# Designing a minibinder for a bacterial CENP-V/GFA domain-containing protein

Target sequence: MADTLKGACLCGGVNYEVADPEAMGYCHCTRCQRWTGSHLAGVVVAEENFTVTDGGDLIETYESEFAPRNFCRNCGSSIYDDLGGKYFVAAGLMKDLDMTPSFHLQVAYKAPWEEIGDSAPQFDENPPG

Starting binder: SRDEKFGLSQEEFQELARLLMKGDREAAREILKNVKPEHKKKVKAVMFFYFMFYGEEALKILEELLS

In silico complex, binder last:
């Protein structure tokens, strides 16, 4: 279905659907790097458009100060960040995802071994507080 | 090319973010004027993630201007 993406964690226990994805992009912040081992590529979706279809009891939350991190407790797959009303859903778990990246956040903290190879808009840091 | 994809260039995205943080609705409206309907959702999503904990008022302005 063109407007609905399906995702699954590494062990296959958590399955979900993303309807009406809003944007795809990258967060290069050190928190995403520490959580996943690299930048996090993800899809922004309204919370009500993310549906766990199986294995919701396997999803565990690390309550980080910024964007609680939701992962499969069985295999460790990063599933999504909670942005407050929207989710940033890890792109790599949705094998049929065919969106063009639209942004790079936190580029000031990008790892020196990563190279940005597209022309999507880049933001160096958080907005001033 | 970047404008054709999103309706805004990188420079325009960065300026939009600055204007929304200042609350300069009129200048932000001028930048948003040429955003095509098919790009509105994407622009909102990018700005939502950029502002998520720091820019609640900026997001309210953006929602008004793109409604």
């Amino acid at each position: 279905m063109a407007d609905t993406l399906k995702g699954a964690c590494l062990c296959g226990g958590v399955n979900y659907e993303v309807a009406d994805p809003e944007a795809m992009g990258y967060c290069h912040c050190t928190r995403c790097q520490r959580w996943t081992g690299s930048h996090l590529a993800g899809v922004v979706v309204a919370e009500e458009n993310f549906t766990v279809t199986d294995g919701g009891d396997l999803i565990e939350t690390y309550e980080s100060e910024f964007a609680p991190r939701n992962f499969c407790r069985n295999c460790g797959s990063s599933i999504y960040d909670d942005l407050g009303g929207k989710y940033f859903v890890a792109a790599g778990l949705m094998k049929d995802l065919d969106m063009t990246p639209s942004f790079h956040l936190q580029v000031a903290y990008k790892a020196p071994w990563e190279e940005i190879g597209d022309s999507a808009p880049q933001f160096d840091e958080n907005p001033p507080g | 090319s970047r404008d054709e994809k999103f309706g805004l260039s990188q420079e325009e995205f960065q300026e939009l973010a600055r204007l929304l943080m200042k609350g300069d609705r009129e200048a932000a409206r001028e930048i948003l004027k040429n955003v095509k309907p098919e790009h509105k959702k994407k622009v909102k999503a990018v700005m939502f993630f950029y502002f998520m904990f720091y820019g609640e008022e900026a997001l309210k302005i953006l929602e008004e201007l793109l409604s």

Every structure and binding outcome here comes from computation, not experiment.

## K5E+F6K+V46E+F48M

Binder loop residues K5 and F6 touch target T100, S102 and P121. In helix 3, V46 meets target F103 and F123, and F48 meets L83 and K86. What does K5E+F6K+V46E+F48M do?

Prediction: Predicted affinity decreases sharply, with no reliable placement on the target. Charging two nonpolar contact positions is a plausible cause. The starting binder remains the working design.

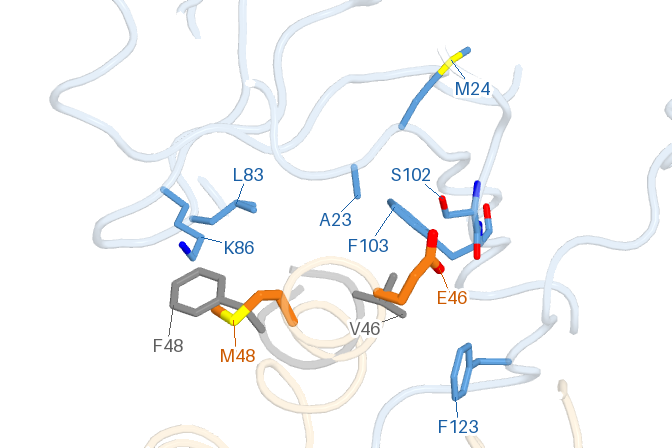
V46E+F48M, laid onto the earlier pose near target L83, K86, F103 and F123, with old side chains gray, new ones orange and target residues blue. Here and below, any dashes link polar atoms that lie close in one sampled model; the description keeps to bonds found in a majority of the models.

## F53S

Just after helix 3, binder F53 rests against target F66 and A67. How does F53S compare?

Prediction: The modelled interaction gets stronger, and this becomes the working design. S53 makes no lasting contact, but binder Y54 gains a hydrogen bond to target N126. Removing the ring may let the loop settle.

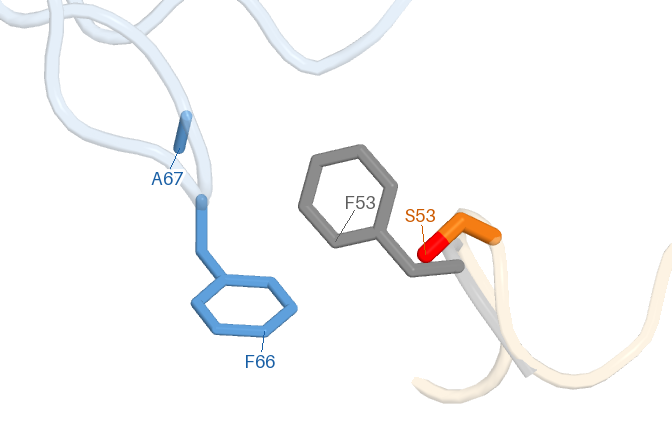
F53S beside target F66 and A67.

## F6Y+F13E+F49L+Y50V

Binder F6 and helix 1's F13 share target P121. In helix 3, F49 meets target C27, L83, F88, F103 and L105, while Y50 reaches L105, F123, N126 and P127. What follows from F6Y+F13E+F49L+Y50V?

Prediction: It scores far below the working design, and its position is uncertain. Losing three aromatic rings and adding a charge probably undermines the nonpolar interface.

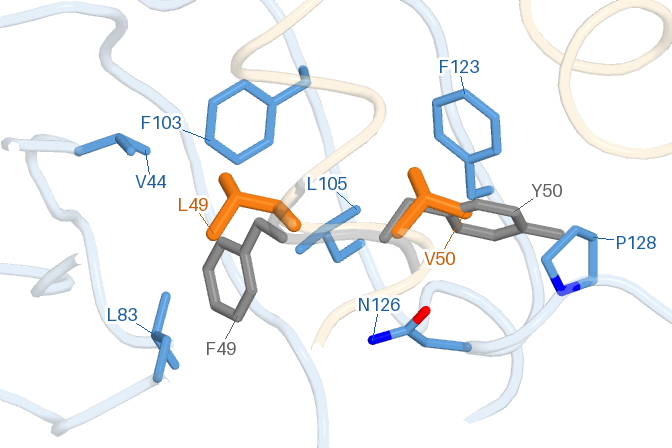
F49L+Y50V among target L83, F103, L105 and F123.

## K5F+K42E

Binder K5 now lacks a steady partner, and K42 in helix 3 touches target S102. What happens with K5F+K42E?

Prediction: Predicted affinity is lower, so the pair is dropped. F5 reaches target S102 and P121, and E42 touches A23 and hydrogen-bonds to S102. Lost binder contacts may outweigh these: F13 with target P121, K41's salt bridge to D20, and Y54's bond to N126.

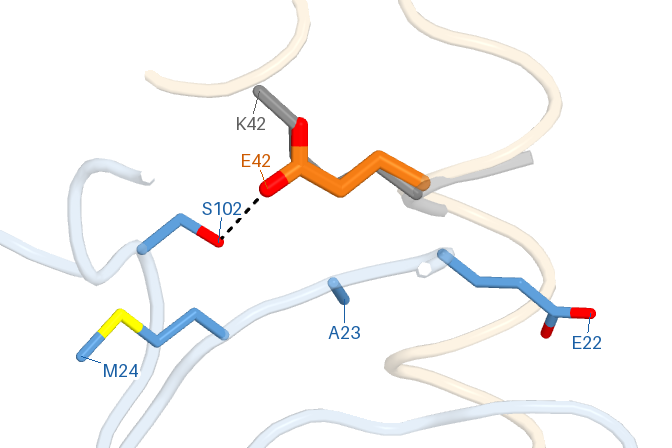
K42E near target E22, A23 and S102.

## K5F

What does K5F do alone, replacing that same unpartnered binder lysine?

Prediction: The modelled interaction gets much weaker, and no dependable pose emerges. Phenylalanine seems unsuitable here, and K42E apparently softened its effect in the previous design.

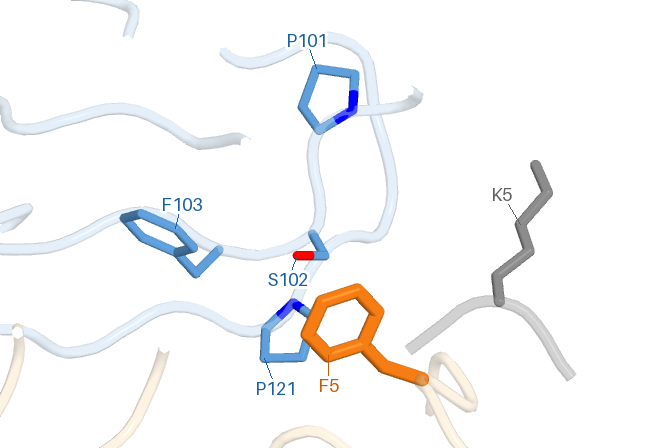
K5F, laid onto the earlier pose near target S102, F103 and P121.

## Q10L+F13S+F48Y+Y50H

In binder helix 1, Q10 hydrogen-bonds to the target's Q122 backbone, and F13 touches P121 and F123. Binder F48 meets target L83 and K86, and Y50 lies along L105, F123, N126 and P127. How does Q10L+F13S+F48Y+Y50H fare?

Prediction: Predicted affinity decreases steeply, leaving the binding mode unresolved. Leucine cannot make Q10's side-chain bond, and serine and histidine offer less nonpolar surface, so several causes are possible.

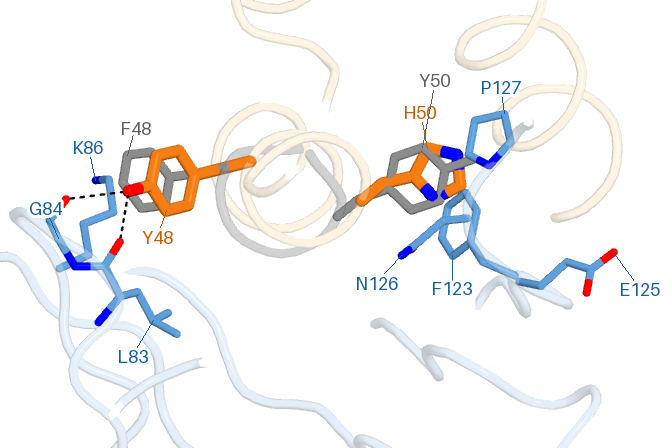
Y50H+F48Y near target L83, K86, F123 and P127.

## F13W

Binder F13 sits against target P121 and F123. What is the effect of F13W?

Prediction: This scores below the working design. W13 keeps both partners, and binder E4 and K5 gain hydrogen bonds to target S119. However, binder Q10 and Q14 lose packing against target P121 to F123, perhaps displaced by the larger ring.

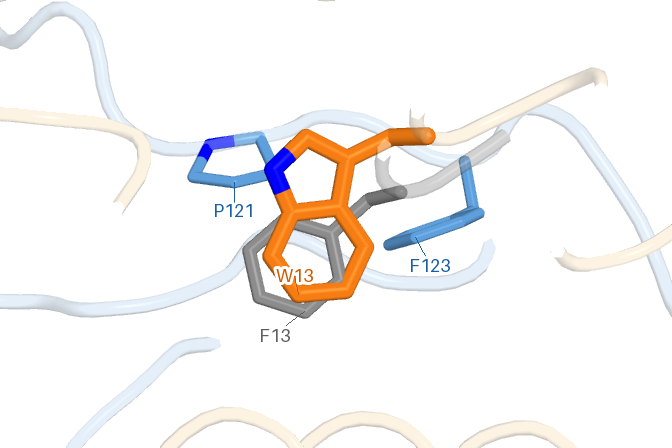
F13W against target P121 and F123.

## F13W+K41A+F49M+E57D

Besides F13 at target P121 and F123, this design changes binder K41, salt-bridged to target D20; F49, in the patch around target F88; and E57, in helix 4 without a steady partner. Where does F13W+K41A+F49M+E57D land?

Prediction: Predicted affinity increases, and all four mutations carry forward. W13 keeps its partners, the S119 bonds reappear, and A41 and D57 make no lasting contact. M49 trades target C27 for V44, retaining L83, F88, F103 and L105. Flexible methionine may fit better, but its contribution is not isolated.

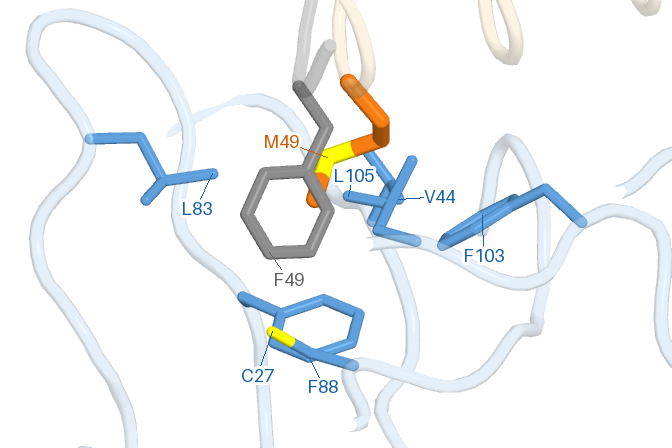
F49M among target C27, V44, L83, F88, F103 and L105.

## S1E+E4T+F6V+K42Y

In the binder's opening loop, S1 grazes target S119, E4 hydrogen-bonds to it, and F6 touches S102. Binder K42 bonds to the target's E22 backbone and touches A23 and S102. What comes of S1E+E4T+F6V+K42Y?

Prediction: Predicted affinity is much lower. Y42 bonds to the target's S102 backbone and E1 still grazes S119, but T4 and V6 lose contact, as does binder K5's bond to S119. The loop probably loses its hold.

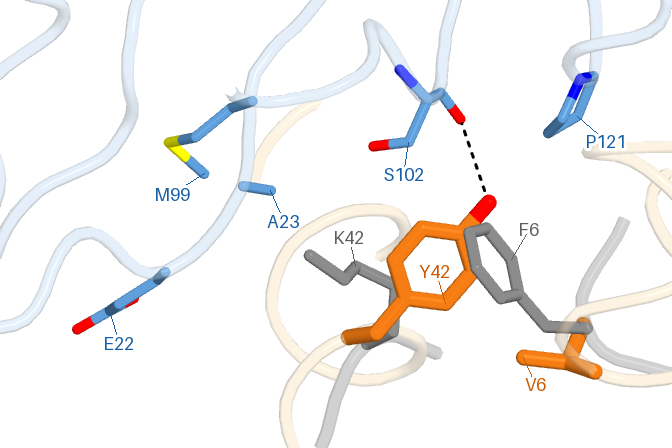
K42Y+F6V near target E22, A23, S102 and P121.

## W13D+K42F

Binder W13 covers target P121 and F123, while K42 bonds to the target's E22 backbone. How does W13D+K42F compare?

Prediction: It scores well below the working design, without a trustworthy pose. Aspartate is a poor match for nonpolar rings, and phenylalanine cannot replace lysine's hydrogen bond. Either could contribute.

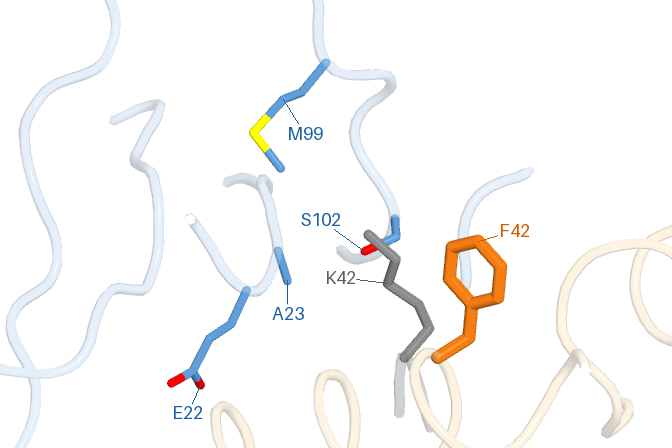
K42F near target E22, A23 and S102.

## E4D+F48L

Binder E4 hydrogen-bonds to target S119, and F48 lies against target L83 and K86. What does E4D+F48L change?

Prediction: The modelled interaction gets far weaker. D4 preserves the bond, while L48 keeps only target K86. Position 48 may prefer a ring, though these modest contact changes hardly explain so large a drop.

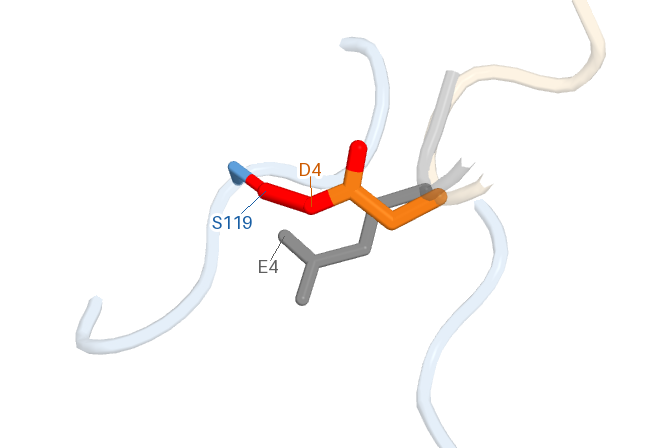
E4D beside target S119.

## M47K+F48Y

In binder helix 3, M47 touches target F123, and F48 meets L83 and K86. What results from M47K+F48Y?

Prediction: Predicted affinity decreases greatly, and the binder finds no convincing placement. A lysine charge beside target F123 may be costly, although the two mutations are not separated.

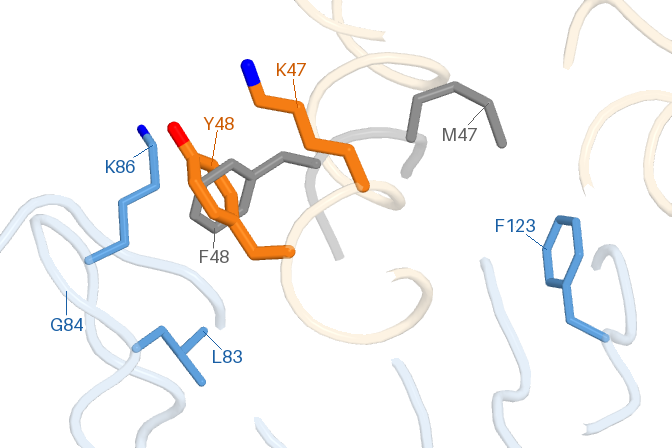
F48Y+M47K near target L83, K86 and F123.

## E4L+K42E

Binder E4 bonds to target S119, while K42 bonds to the target's E22 backbone and touches A23 and S102. How does E4L+K42E fare?

Prediction: Predicted affinity is higher, giving a new working design with a shifted pose. L4 has no steady partner, and E42 hydrogen-bonds to target S102. Binder K5 leaves target S119 to touch Q122 and F123, bonding to the Q122 backbone as binder Q10 lets go. This rearrangement may underlie the gain.

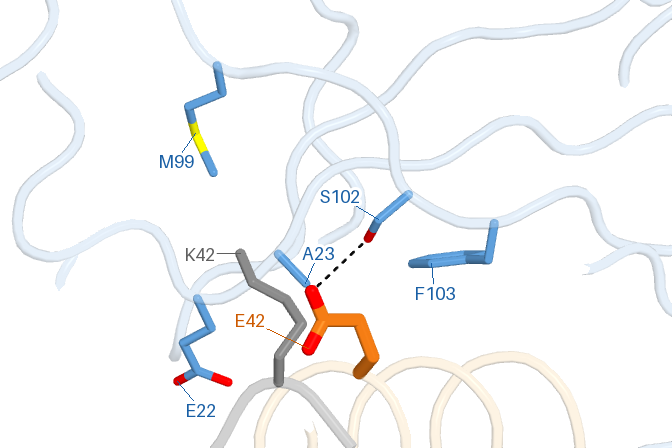
K42E near target E22, A23, S102 and F103.

## K5L+Y54F

Binder K5 now lies along target P121 to F123, bonded to the Q122 backbone. Binder loop residue Y54 touches target F66 and bonds to the E65 backbone. What follows from K5L+Y54F?

Prediction: It scores far below the working design. L5 touches target S102 and P121, and F54 meets F66, N126 and P127. Both hydrogen bonds vanish, and the new packing apparently cannot compensate.

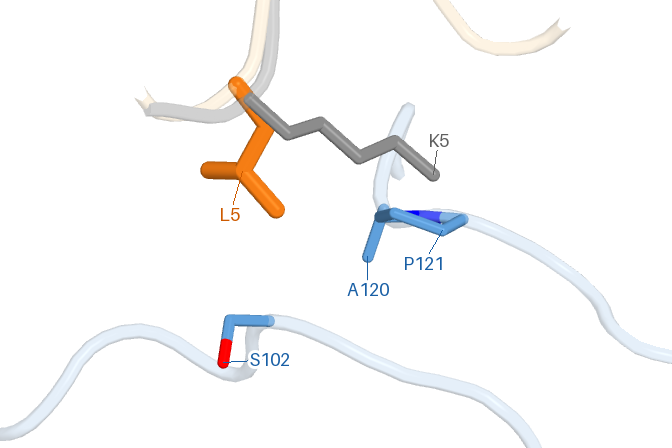
K5L near target S102, A120 and P121, with the old binder laid onto the new pose.

## Q14H+V46T

Binder Q14, in helix 1, only brushes target P128, whereas V46 nestles against target F103, L105 and F123. What does Q14H+V46T do?

Prediction: The modelled interaction gets weaker, and the pose moves. H14 touches target F123 and bonds to the Q122 backbone, while binder K5 loses both partners. T46 retains only target F103, suggesting that a hydroxyl suits this nonpolar patch poorly.

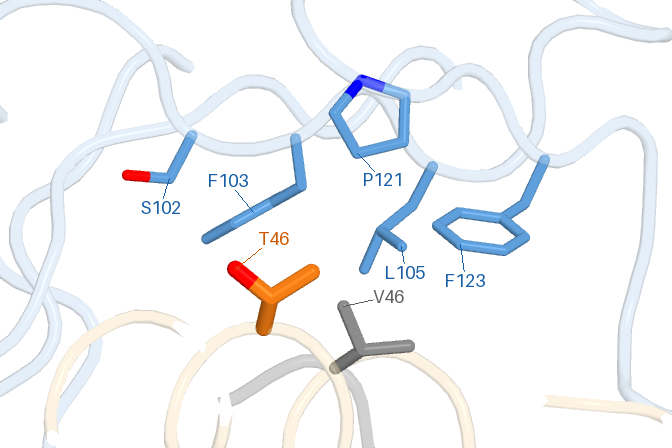
V46T beside target F103, L105 and F123.

## Q10E+Y54M

Binder Q10 skims target P128 and G129, while Y54 touches target F66 and bonds to the E65 backbone. How does Q10E+Y54M compare?

Prediction: Predicted affinity decreases. Neither new residue holds a contact, though binder Y50 gains a bond to the target's E125 backbone. Losing tyrosine's ring and hydroxyl at position 54 is a likely cost.

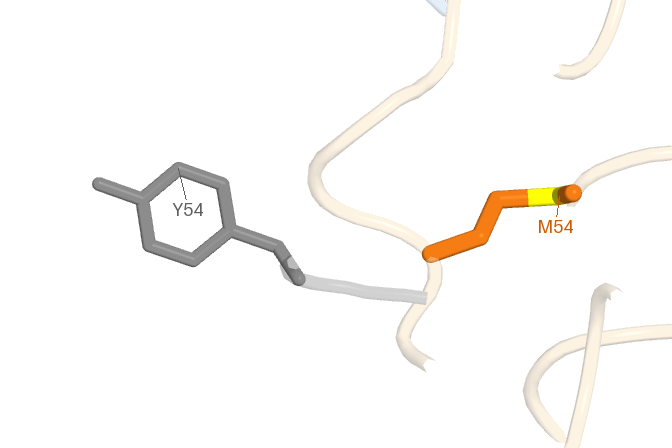
Y54M, with the old binder laid onto the new pose and no target residue near enough to draw.

## A17K+F48Y

Binder A17, in helix 1, makes glancing contact with target P127, and F48 now touches only target K86. What happens with A17K+F48Y?

Prediction: The modelled interaction gets stronger, and both mutations are kept. K17 forms a salt bridge with target E125, Y48 stays against K86, and binder M49 reaches target C27. The charge pair is a plausible contributor. Tyrosine is evidently tolerated at 48, so its companion mutations may explain the earlier losses.

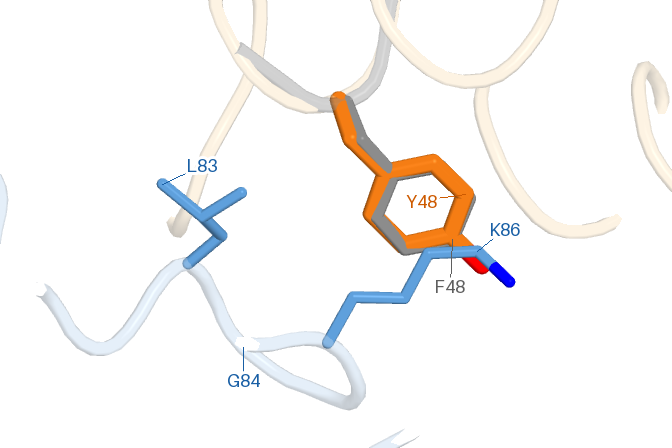
F48Y beside target L83, G84 and K86.

## What this target wants from a binder

The best design overall combines E4L+F13W+A17K+K41A+K42E+F48Y+F49M+F53S+E57D. Its predicted affinity is far higher than the starting binder's, and its interface is modelled with confidence.

Final binder: SRDLKFGLSQEEWQELKRLLMKGDREAAREILKNVKPEHKAEVKAVMYMYFMSYGEDALKILEELLS

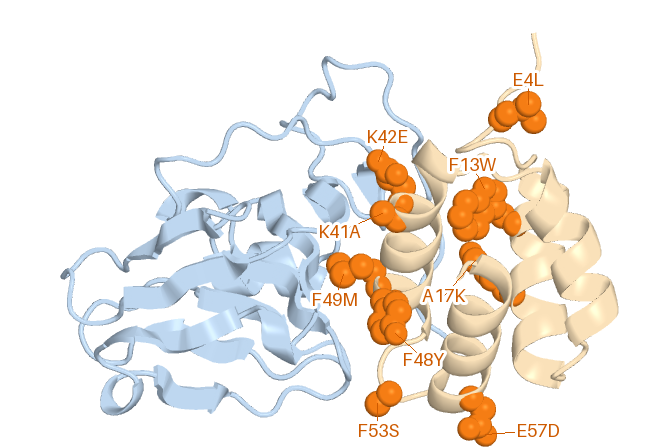
The final complex, with the target pale blue, the binder pale orange and side chains changed from the start as orange spheres.

The predictions favor a nonpolar center on binder helix 3. A45 and V46 sit against target F103, and M49 reaches C27, L83, F88 and L105. Aromatic binder residues surround them: F6 and W13 at target F123, Y48 at K86, Y50 along N126 to P128, and Y54 at F66.

Around the edge, the models favor polar side chains with matching partners. Binder K5 bonds to the target's Q122 backbone, Q14 and K17 engage E125, E42 bonds to S102, and E63 pairs with K86. Small serine is preferred to phenylalanine at binder position 53.

The predictions argue against phenylalanine at binder position 5. More tentatively, because these mutations come in groups, they discourage leucine at 5, polar or charged residues at 13, 46 and 47, losing the rings at 6, 48 and 50, and replacing tyrosine at 54.